Nanobody substitutions against a Mucilaginibacter peptidylprolyl isomerase

The nanobody covers a surface of the Mucilaginibacter peptidylprolyl isomerase where strands bearing aliphatic and aromatic side chains meet loops that mix hydrophobic and acidic residues. All structures and binding effects described here are computed predictions, and none has been measured.

Target sequence: MEVAANTVVAIRYVMKNGQGEVLEDIMDKPPVEYLHGSGDILPGLEKGLDGLPAGFSKLIKFTIDDNSQETYFINVKIDSIRAATPAEIERGKPEPKHADNSCGPGCRC

Starting binder sequence: QLQLVESGGGLVQAGGSMRLSCAASRNIAFLVVGWHRQAPGKQRELVAKIFLAVTRYADSVKGRFTISRDNTKNTVYLQMNSLKVEDTAVYYCAAVRYKGTDDYWGQGTQVTVSS

Structure prediction before any mutation:
């Protein structure tokens, strides 16, 4: 399975600025999940990951807005890819890991 | 549609601290999210923005304000220290929209710094 619209993608990454300073490194931490094709992720990141298979790594150069001269580099590893559920597509995000503490038996919500 | 709700504002004495929260209705981990403020009679200005671990601050708040995020709660925070009367404004949370024409904006929270 490859990264595509309506897939939940789990990634790990190392991010650096233009001077080579490590800003964030989550390679040994739990991966971050997102819903691909949601329209609520940075376009440069979304384009860079589109079509990649699980286990693949890619270095992506990006900016956070069009007016900035400052660039950033993120080396992304694709940990896993799965098809999004209909509920996740409706919500626009992956299922929460610490499941919602919604109403148990006897709740009146 | 993404909804943003600010909280944590109020009255504080100069030199004090306050933390604002921006709760999002959807995942904002990979959006550029920022705090803006509008003082009476002035134009809205960017205060700080964040994307993952990348942060950027207005010169007037560098060293005093810290923007952070908690992706498990879809929440962005603004920690404001060493507050000055000049920081008095309505503070708005905003997230960049990559589809459509306008960014997402909250309704704002009032911060008042008394001398």
């Amino acid at each position: 399975m490859e990264v595509a619209a309506n897939t939940v993608v789990a990634i790990r990454y190392v991010m650096k600025n233009g001077q080579g300073e490590v800003l964030e490194d989550i390679m040994d931490k739990p991966p971050v999940e997102y819903l691909h094709g949601s329209g609520d992720i940075l376009p440069g990141l979304e384009k860079g990951l589109d079509g990649l298979p699980a286990g693949f790594s890619k270095l992506i150069k990006f900016t956070i807005d069009d007016n900035s001269q400052e660039t950033y580099f993120i080396n992304v590893k694709i940990d896993s890819i799965r098809a999004a559920t209909p509920a996740e597509i409706e919500r626009g995000k992956p299922e929460p890991k610490h499941a919602d503490n919604s109403c148990g038996p006897g709740c009146r919500c | 549609q993404l909804q943003l709700v600010e909280s944590g504002g109020g009255l504080v004495q100069a030199g004090g601290s306050m933390r604002l929260s921006c709760a999002a209705s959807r995942n904002i981990a990979f959006l550029v999210v920022g705090w803006h403020r509008q003082a009476p009679g002035k134009q809205r200005e960017l205060v700080a923005k964040i994307f993952l671990a990348v942060t950027r601050y207005a010169d007037s708040v560098k060293g005093r304000f810290t923007i952070s995020r908690d992706n498990t709660k879809n929440t962005v925070y603004l920690q404001m220290n060493s507050l000055k009367v000049e920081d008095t404004a309505v503070y708005y949370c905003a997230a960049v929209r990559y589809k459509g024409t306008d960014d997402y904006w909250g309704q704002g929270t009032q911060v008042t710094v008394s001398s």

Numbering is sequential along each chain, with no antibody scheme applied. At the start, binder F30 in CDR1 lies among hydrophobic target side chains. CDR2 rests on the strands and pairs its K49 and R56 with target acids, while CDR3 reaches the target stretch from G39 to P43. Each round alters the running best, initially this design.

Round 1 makes L31R and A53E. Binder L31 rests on target D40, while A53 touches target L23 and E24 and hydrogen bonds to E24 through its backbone. Predicted affinity is about unchanged, and neither substitution is kept. R31 forms a salt bridge with D40 as binder R26 loses its own, which may be an even trade. E53 sits near the like charge of E24, a contact the pair accommodates.

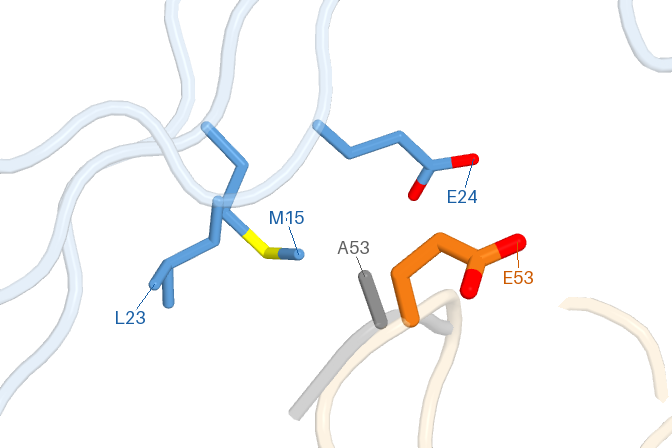
A53E beside target M15, L23 and E24, with the old side chain gray, the new one orange and target residues blue. Each close-up shows one of several predicted models, with close polar atoms joined by dashes; some don't hold up in repeat predictions, and the text doesn't count them.

Round 2 tries A53W alone, putting a large ring where a methyl group meets target L23 and E24. Predicted affinity falls sharply, and alanine stays. The model cannot place the binder reliably, so a lack of room for tryptophan is only an inference.

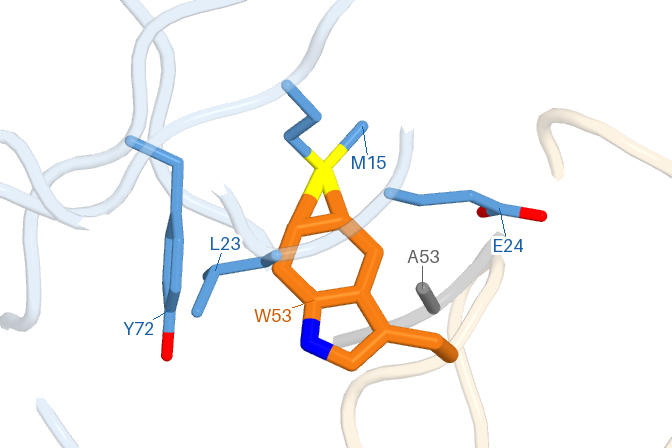
A53W with target M15, L23, E24 and Y72.

Round 3 makes A53S at the same contact with target L23 and E24. The computed effect is roughly neutral, and the running best stands. Serine keeps the backbone hydrogen bond and adds another to E24, but loses L23, and several CDR3 contacts drop away. An added polar bond may gain little over bonding to water.

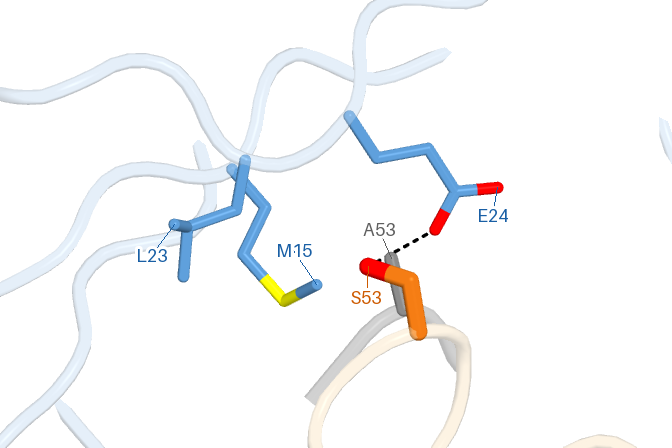
A53S next to target M15, L23 and E24.

Round 4 makes F30L in CDR1. The phenylalanine contacts target I11, V32, Y34, I41 and L45, and shares a backbone hydrogen bond with L42. The substitution is expected to enhance affinity and enters the running best. Leucine keeps the first four contacts, though this model lacks L45 and the hydrogen bond. The smaller, more flexible side chain may fit the hydrophobic patch more comfortably.

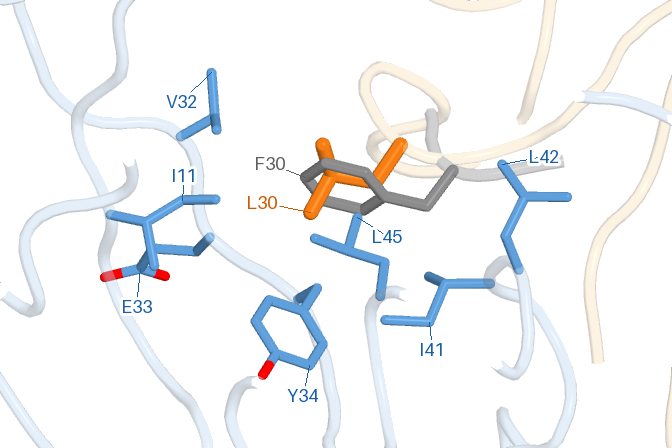
F30L among target I11, V32, Y34, I41, L42 and L45.

Round 5 combines A29L and L52A. Binder A29 touches target V32, and L52 lies against target Y13 and M15. The pair is computed to be unfavorable and is dropped. L29 additionally reaches Y13, while A52 retains only M15. Thinner packing at position 52 is a plausible cause, but it cannot be separated from the added bulk at 29.

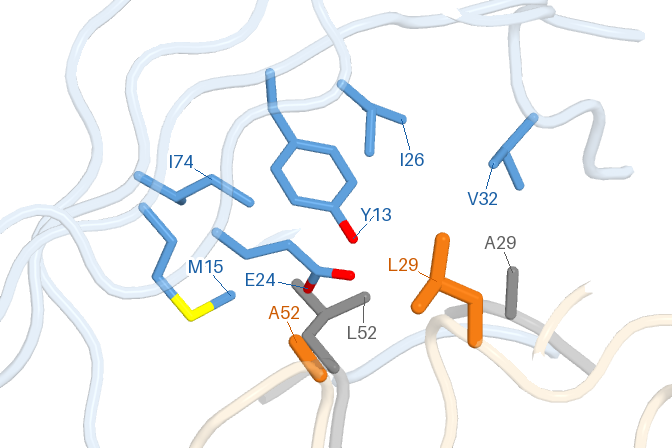
L52A and A29L with target Y13, M15 and V32.

Round 6 pairs A29W with R97L. Binder A29 sits on target V32, while R97 in CDR3 only grazes target G39 and D40. Predicted affinity falls, so neither is retained. W29 keeps V32 and hydrogen bonds to target Y13, and L97 stays peripheral. Binder L30 loses target I11, suggesting that the large ring may disturb its neighbor.

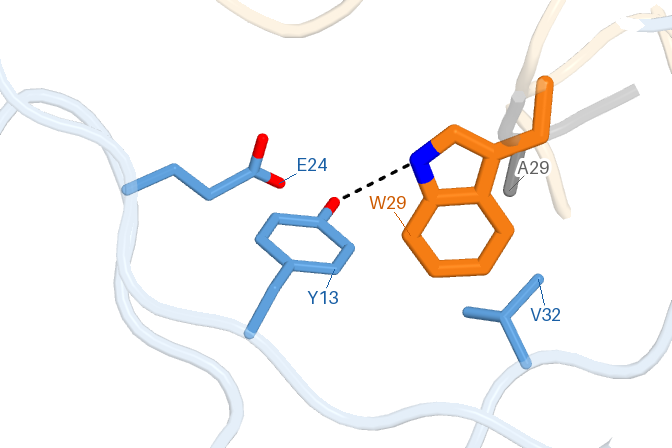
A29W near target Y13, E24 and V32.

Round 7 repeats A53W, now with L30 in the binder and the alanine still against target L23 and E24. This variant is much less likely to bind, by the model, and is discarded. Again no dependable binding arrangement emerges, consistent with limited space in either background.

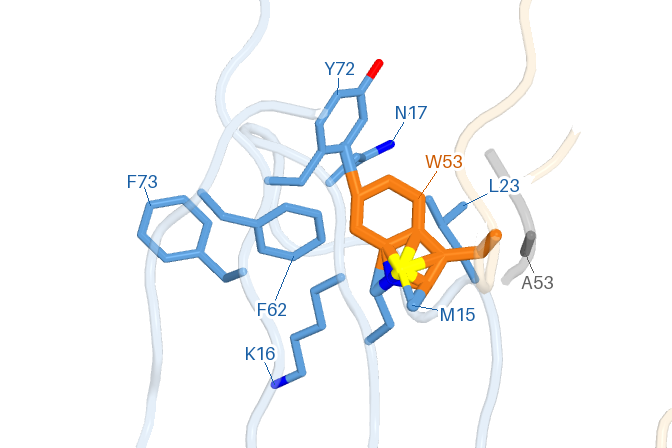
A53W with target M15, L23, F62 and Y72 among the residues drawn.

Round 8 makes R97F and Y98H in CDR3. R97 skims target G39 and D40, while Y98 contacts target I41, L42 and P43 and shares a backbone hydrogen bond with G39. The pair is expected to reduce affinity and is set aside. F97 settles against G39, but H98 only brushes G39 and P43. The lost tyrosine contacts could contribute, although neither substitution is isolated.

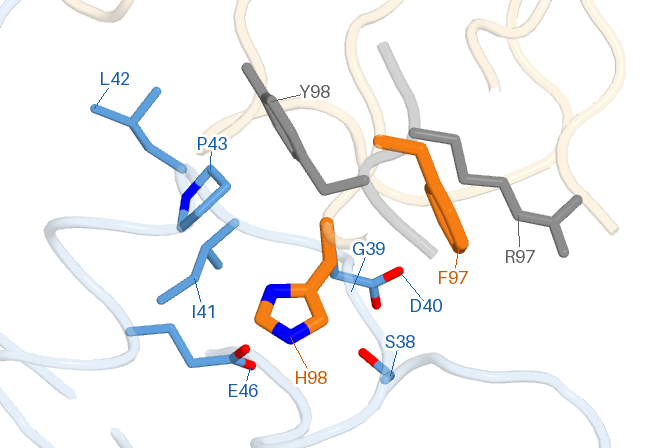
Y98H and R97F along target G39, D40, I41, L42 and P43.

Round 9 combines V32I and Y98G. Binder V32 in CDR1 touches target L42, and Y98 has the contacts just described. Predicted affinity rises, and both substitutions join the running best. I32 spans target L42 and I64, while G98 scarcely reaches P43. The extra hydrophobic reach may help. The tyrosine ring is dispensable in this pairing, so its loss is an incomplete explanation for round 8.

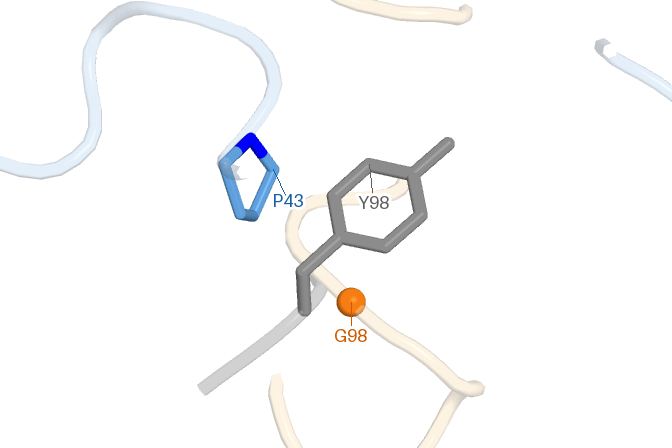
Y98G near target P43, with the old binder laid onto the new pose.

Round 10 makes A53T and G98E. Binder A53 meets target L23 and E24, and G98 lies at the edge of target P43. Predicted affinity holds about level, and the running best is unchanged. T53 rests on E24 without the L23 contact or backbone hydrogen bond, and E98 finds no lasting partner. Position 98 appears to contribute little directly.

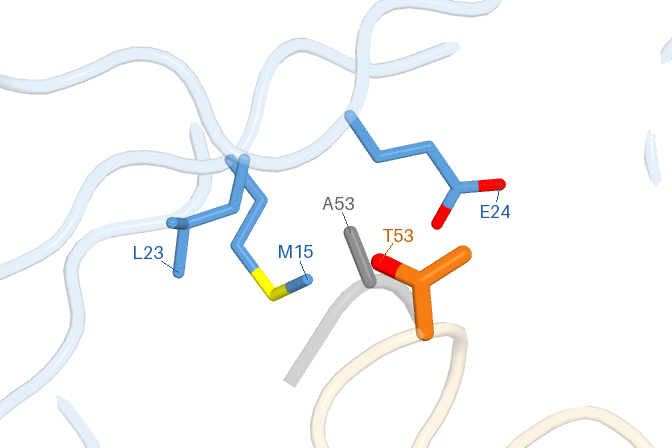
A53T beside target M15, L23 and E24.

Round 11 makes L52K, replacing the CDR2 leucine that covers target Y13 and M15. The substitution is computed to be strongly unfavorable, and leucine stays. Lysine still touches both, hydrogen bonds to Y13 and forms a salt bridge with target E24. However, binder L30 loses target I11 and Y34, and binder N27 loses its bond to the target E33 backbone. The new polar bonds probably cannot repay partly burying a charge and unsettling CDR1.

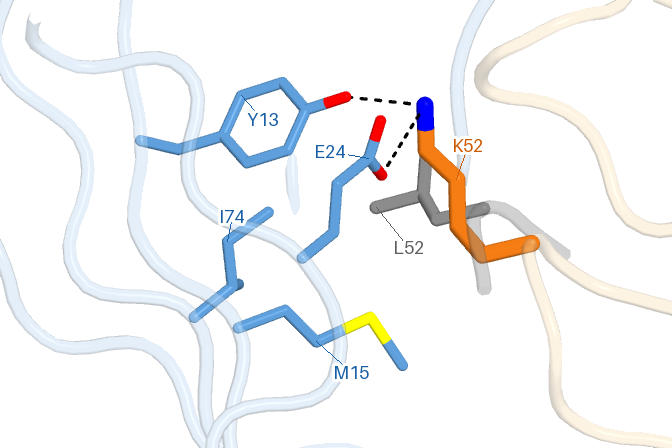
L52K with target Y13, M15, E24 and I74.

Round 12 combines A53E and R56E. Binder A53 adjoins target L23 and E24. R56 forms salt bridges with target D65 and E70, leans on I64 and hydrogen bonds to Y72. Predicted affinity falls steeply, and both are dropped. E53 again sits near E24, while E56 keeps I64 and bonds to target S68 but has neither salt bridge. Since E53 is tolerated in the round 1 pair, charge reversal at 56 is the likelier cause.

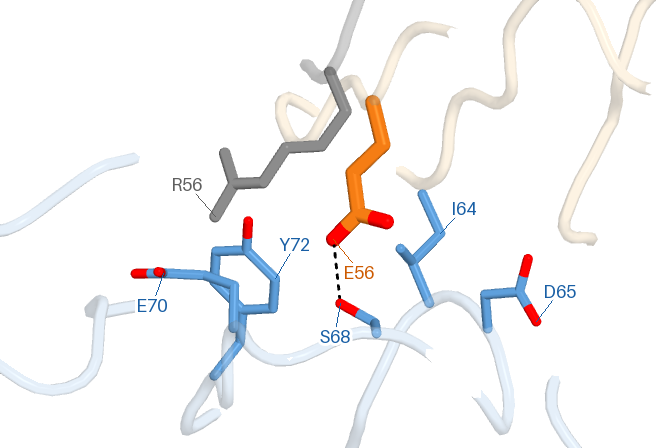
R56E among target I64, D65, S68, E70 and Y72.

Round 13 makes F51I and R56D. Binder F51 nestles against target L42, F62 and I64, and R56 pairs with target D65 and E70. The variant is far less likely to bind, by the model, and is not kept. I51 loses F62, D56 places a negative charge near D65, and the binder shifts, giving up two CDR1 hydrogen bonds. Reduced packing and charge repulsion may both contribute.

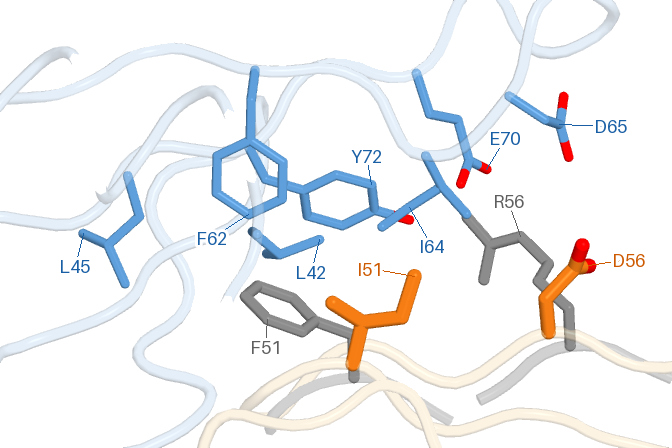
F51I and R56D with target L42, F62, I64, D65 and E70.

Round 14 pairs V54I with V96L. Binder V54 in CDR2 touches target M15, I64 and Y72, whereas V96 in CDR3 has no consistent target contact. The pair is expected to enhance affinity greatly and is carried into the running best. I54 keeps those partners and adds target L23 and F62, while L96 still has none. Fuller filling of the hydrophobic pocket is the likely reason, though an indirect effect of L96 remains possible.

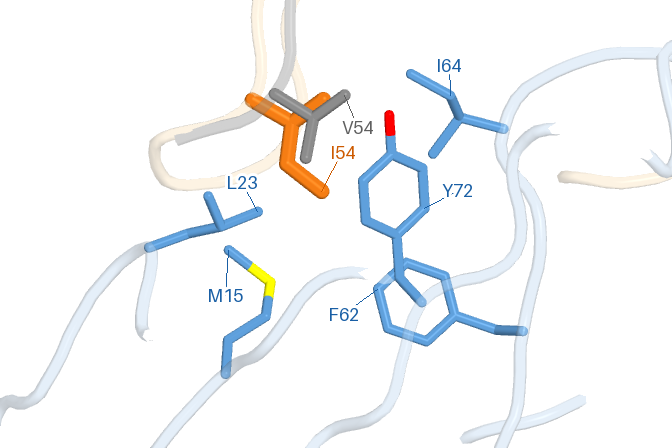
V54I amid target M15, L23, F62, I64 and Y72.

Round 15 makes I54M alone, where isoleucine contacts target M15, L23, F62, I64 and Y72. Predicted affinity falls by a wide margin, so isoleucine remains. Methionine loses L23 and F62, and binder R26 loses its hydrogen bond to the target S38 backbone. Both side chains are hydrophobic and similar in size, which suggests that the branched shape matters.

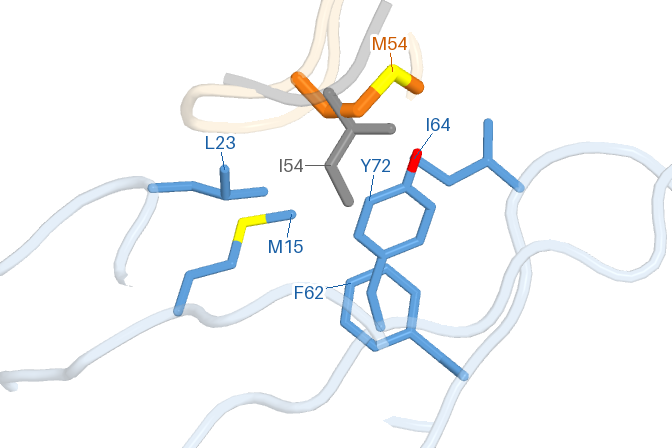
I54M with target M15, L23, F62, I64 and Y72.

Round 16 combines N27Y and A53H. Binder N27 in CDR1 hydrogen bonds to the target E33 backbone, and A53 touches target E24 and bonds to it through its own backbone. The pair is computed to be highly unfavorable and is discarded. Y27 lies against target E33 and P94 without the hydrogen bond, H53 touches and bonds to E24, and binder R26 loses target S38. Lost CDR1 bonds, crowding at 53 or both could be responsible.

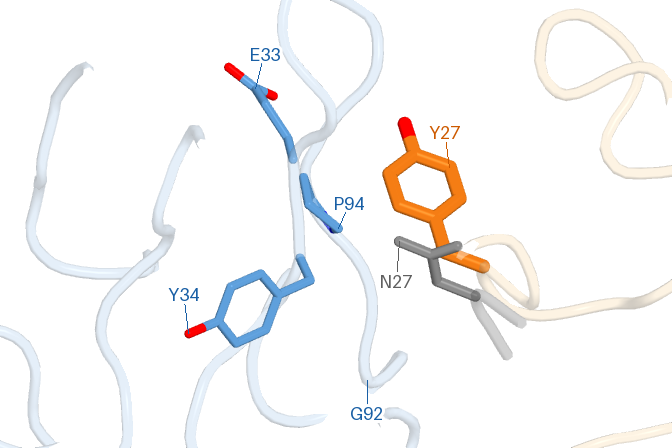
N27Y near target E33, Y34, G92 and P94.

Round 17 makes I32D and L96H. Binder I32 bridges target L42 and I64, while L96 has no stable partner on the target. These substitutions are expected to reduce affinity severely, and neither is kept. D32 retains I64 but loses L42 and approaches the like charge of target D65, while H96 just grazes L42. The binder shifts, and its R26 and K49 lose bonds to the target backbone. An acid probably suits this hydrophobic, acid-flanked spot poorly, though H96 may share the blame.

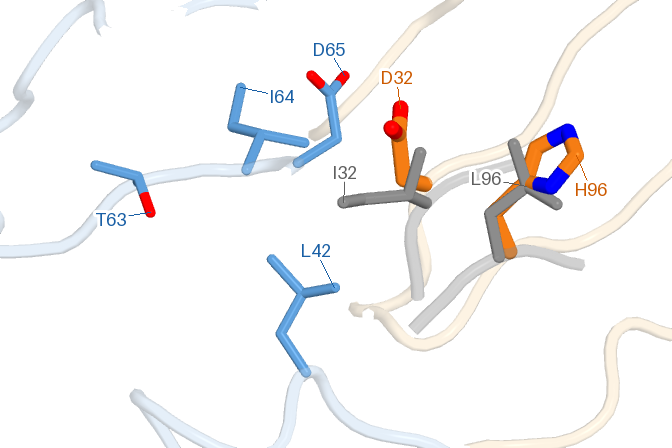
I32D and L96H with target L42, T63, I64 and D65.

Round 18 pairs A53H with I54V. Binder A53 rests on target E24, and I54 occupies the pocket that includes target L23 and F62. Predicted affinity falls sharply, leaving the running best in place. H53 hydrogen bonds to E24, while V54 loses L23 and F62. With binder L96 still present, this fits a role for I54 in round 14, although histidine may carry its own cost.

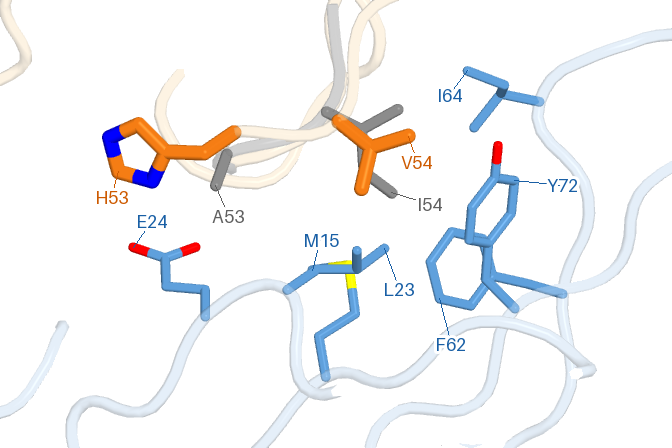
I54V and A53H among target M15, L23, E24, F62, I64 and Y72.

Round 19 makes R97Y, where the CDR3 arginine has only glancing contact with target G39 and P43. The variant is about as likely to bind, by the model, and arginine stays. Tyrosine lies against both residues and hydrogen bonds to the G39 backbone. The contacts do not explain why these additions bring no gain.

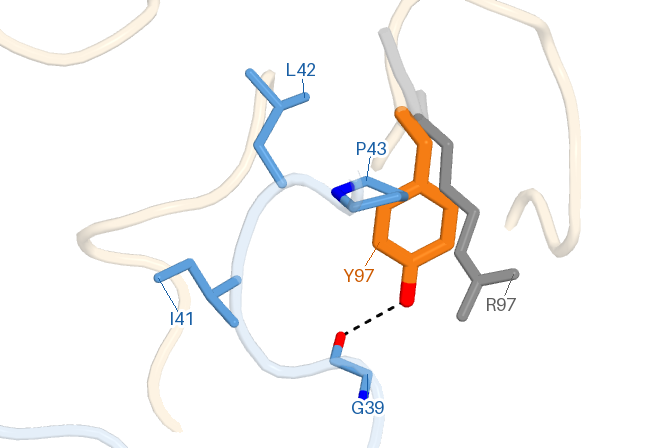
R97Y beside target G39, I41, L42 and P43.

The overall best is the design from round 14, carrying F30L, V32I, V54I, V96L and Y98G. Its predicted affinity is far above that of the start, and its interface is modelled with confidence.

Final binder sequence: QLQLVESGGGLVQAGGSMRLSCAASRNIALLIVGWHRQAPGKQRELVAKIFLAITRYADSVKGRFTISRDNTKNTVYLQMNSLKVEDTAVYYCAALRGKGTDDYWGQGTQVTVSS

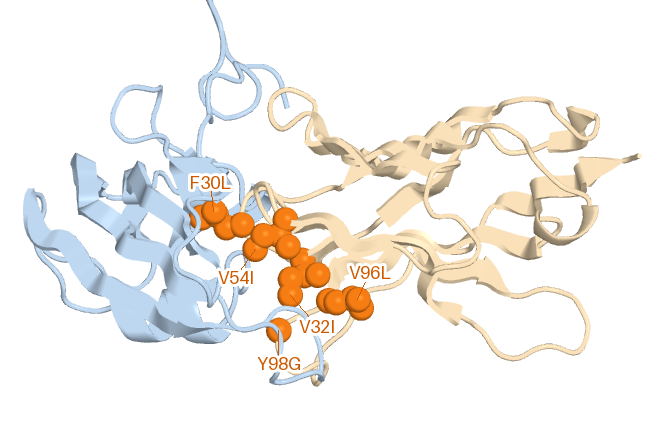
The whole final complex, with the target pale blue, the binder pale orange and side chains that differ from the start as orange spheres.

Against this target, the predictions favor closely fitted hydrophobic side chains in CDR1 and CDR2. Leucine is preferred to phenylalanine at binder position 30, over target I11, V32, Y34 and I41. Isoleucine at binder position 32 spans target L42 and I64, and isoleucine at 54 reaches target L23 and F62, which valine and methionine miss. Binder F51 and L52 complete this surface. Around it, the favored design keeps a positive R56 facing target D65 and E70, R26 paired with target D40, and N27 and K49 bonded to the target backbone. Position 53 is best kept small, with alanine or serine sufficing, while CDR3 positions 97 and 98 accept some variation.

The predictions argue against tryptophan at 53, lysine at 52 and methionine at 54. Paired substitutions also caution against acids at 32 or 56, histidine at 53, bulky residues at 27 or 29, and smaller side chains at 51 or 52. An extra hydrogen bond or salt bridge does not by itself raise predicted affinity, especially when the hydrophobic fit suffers.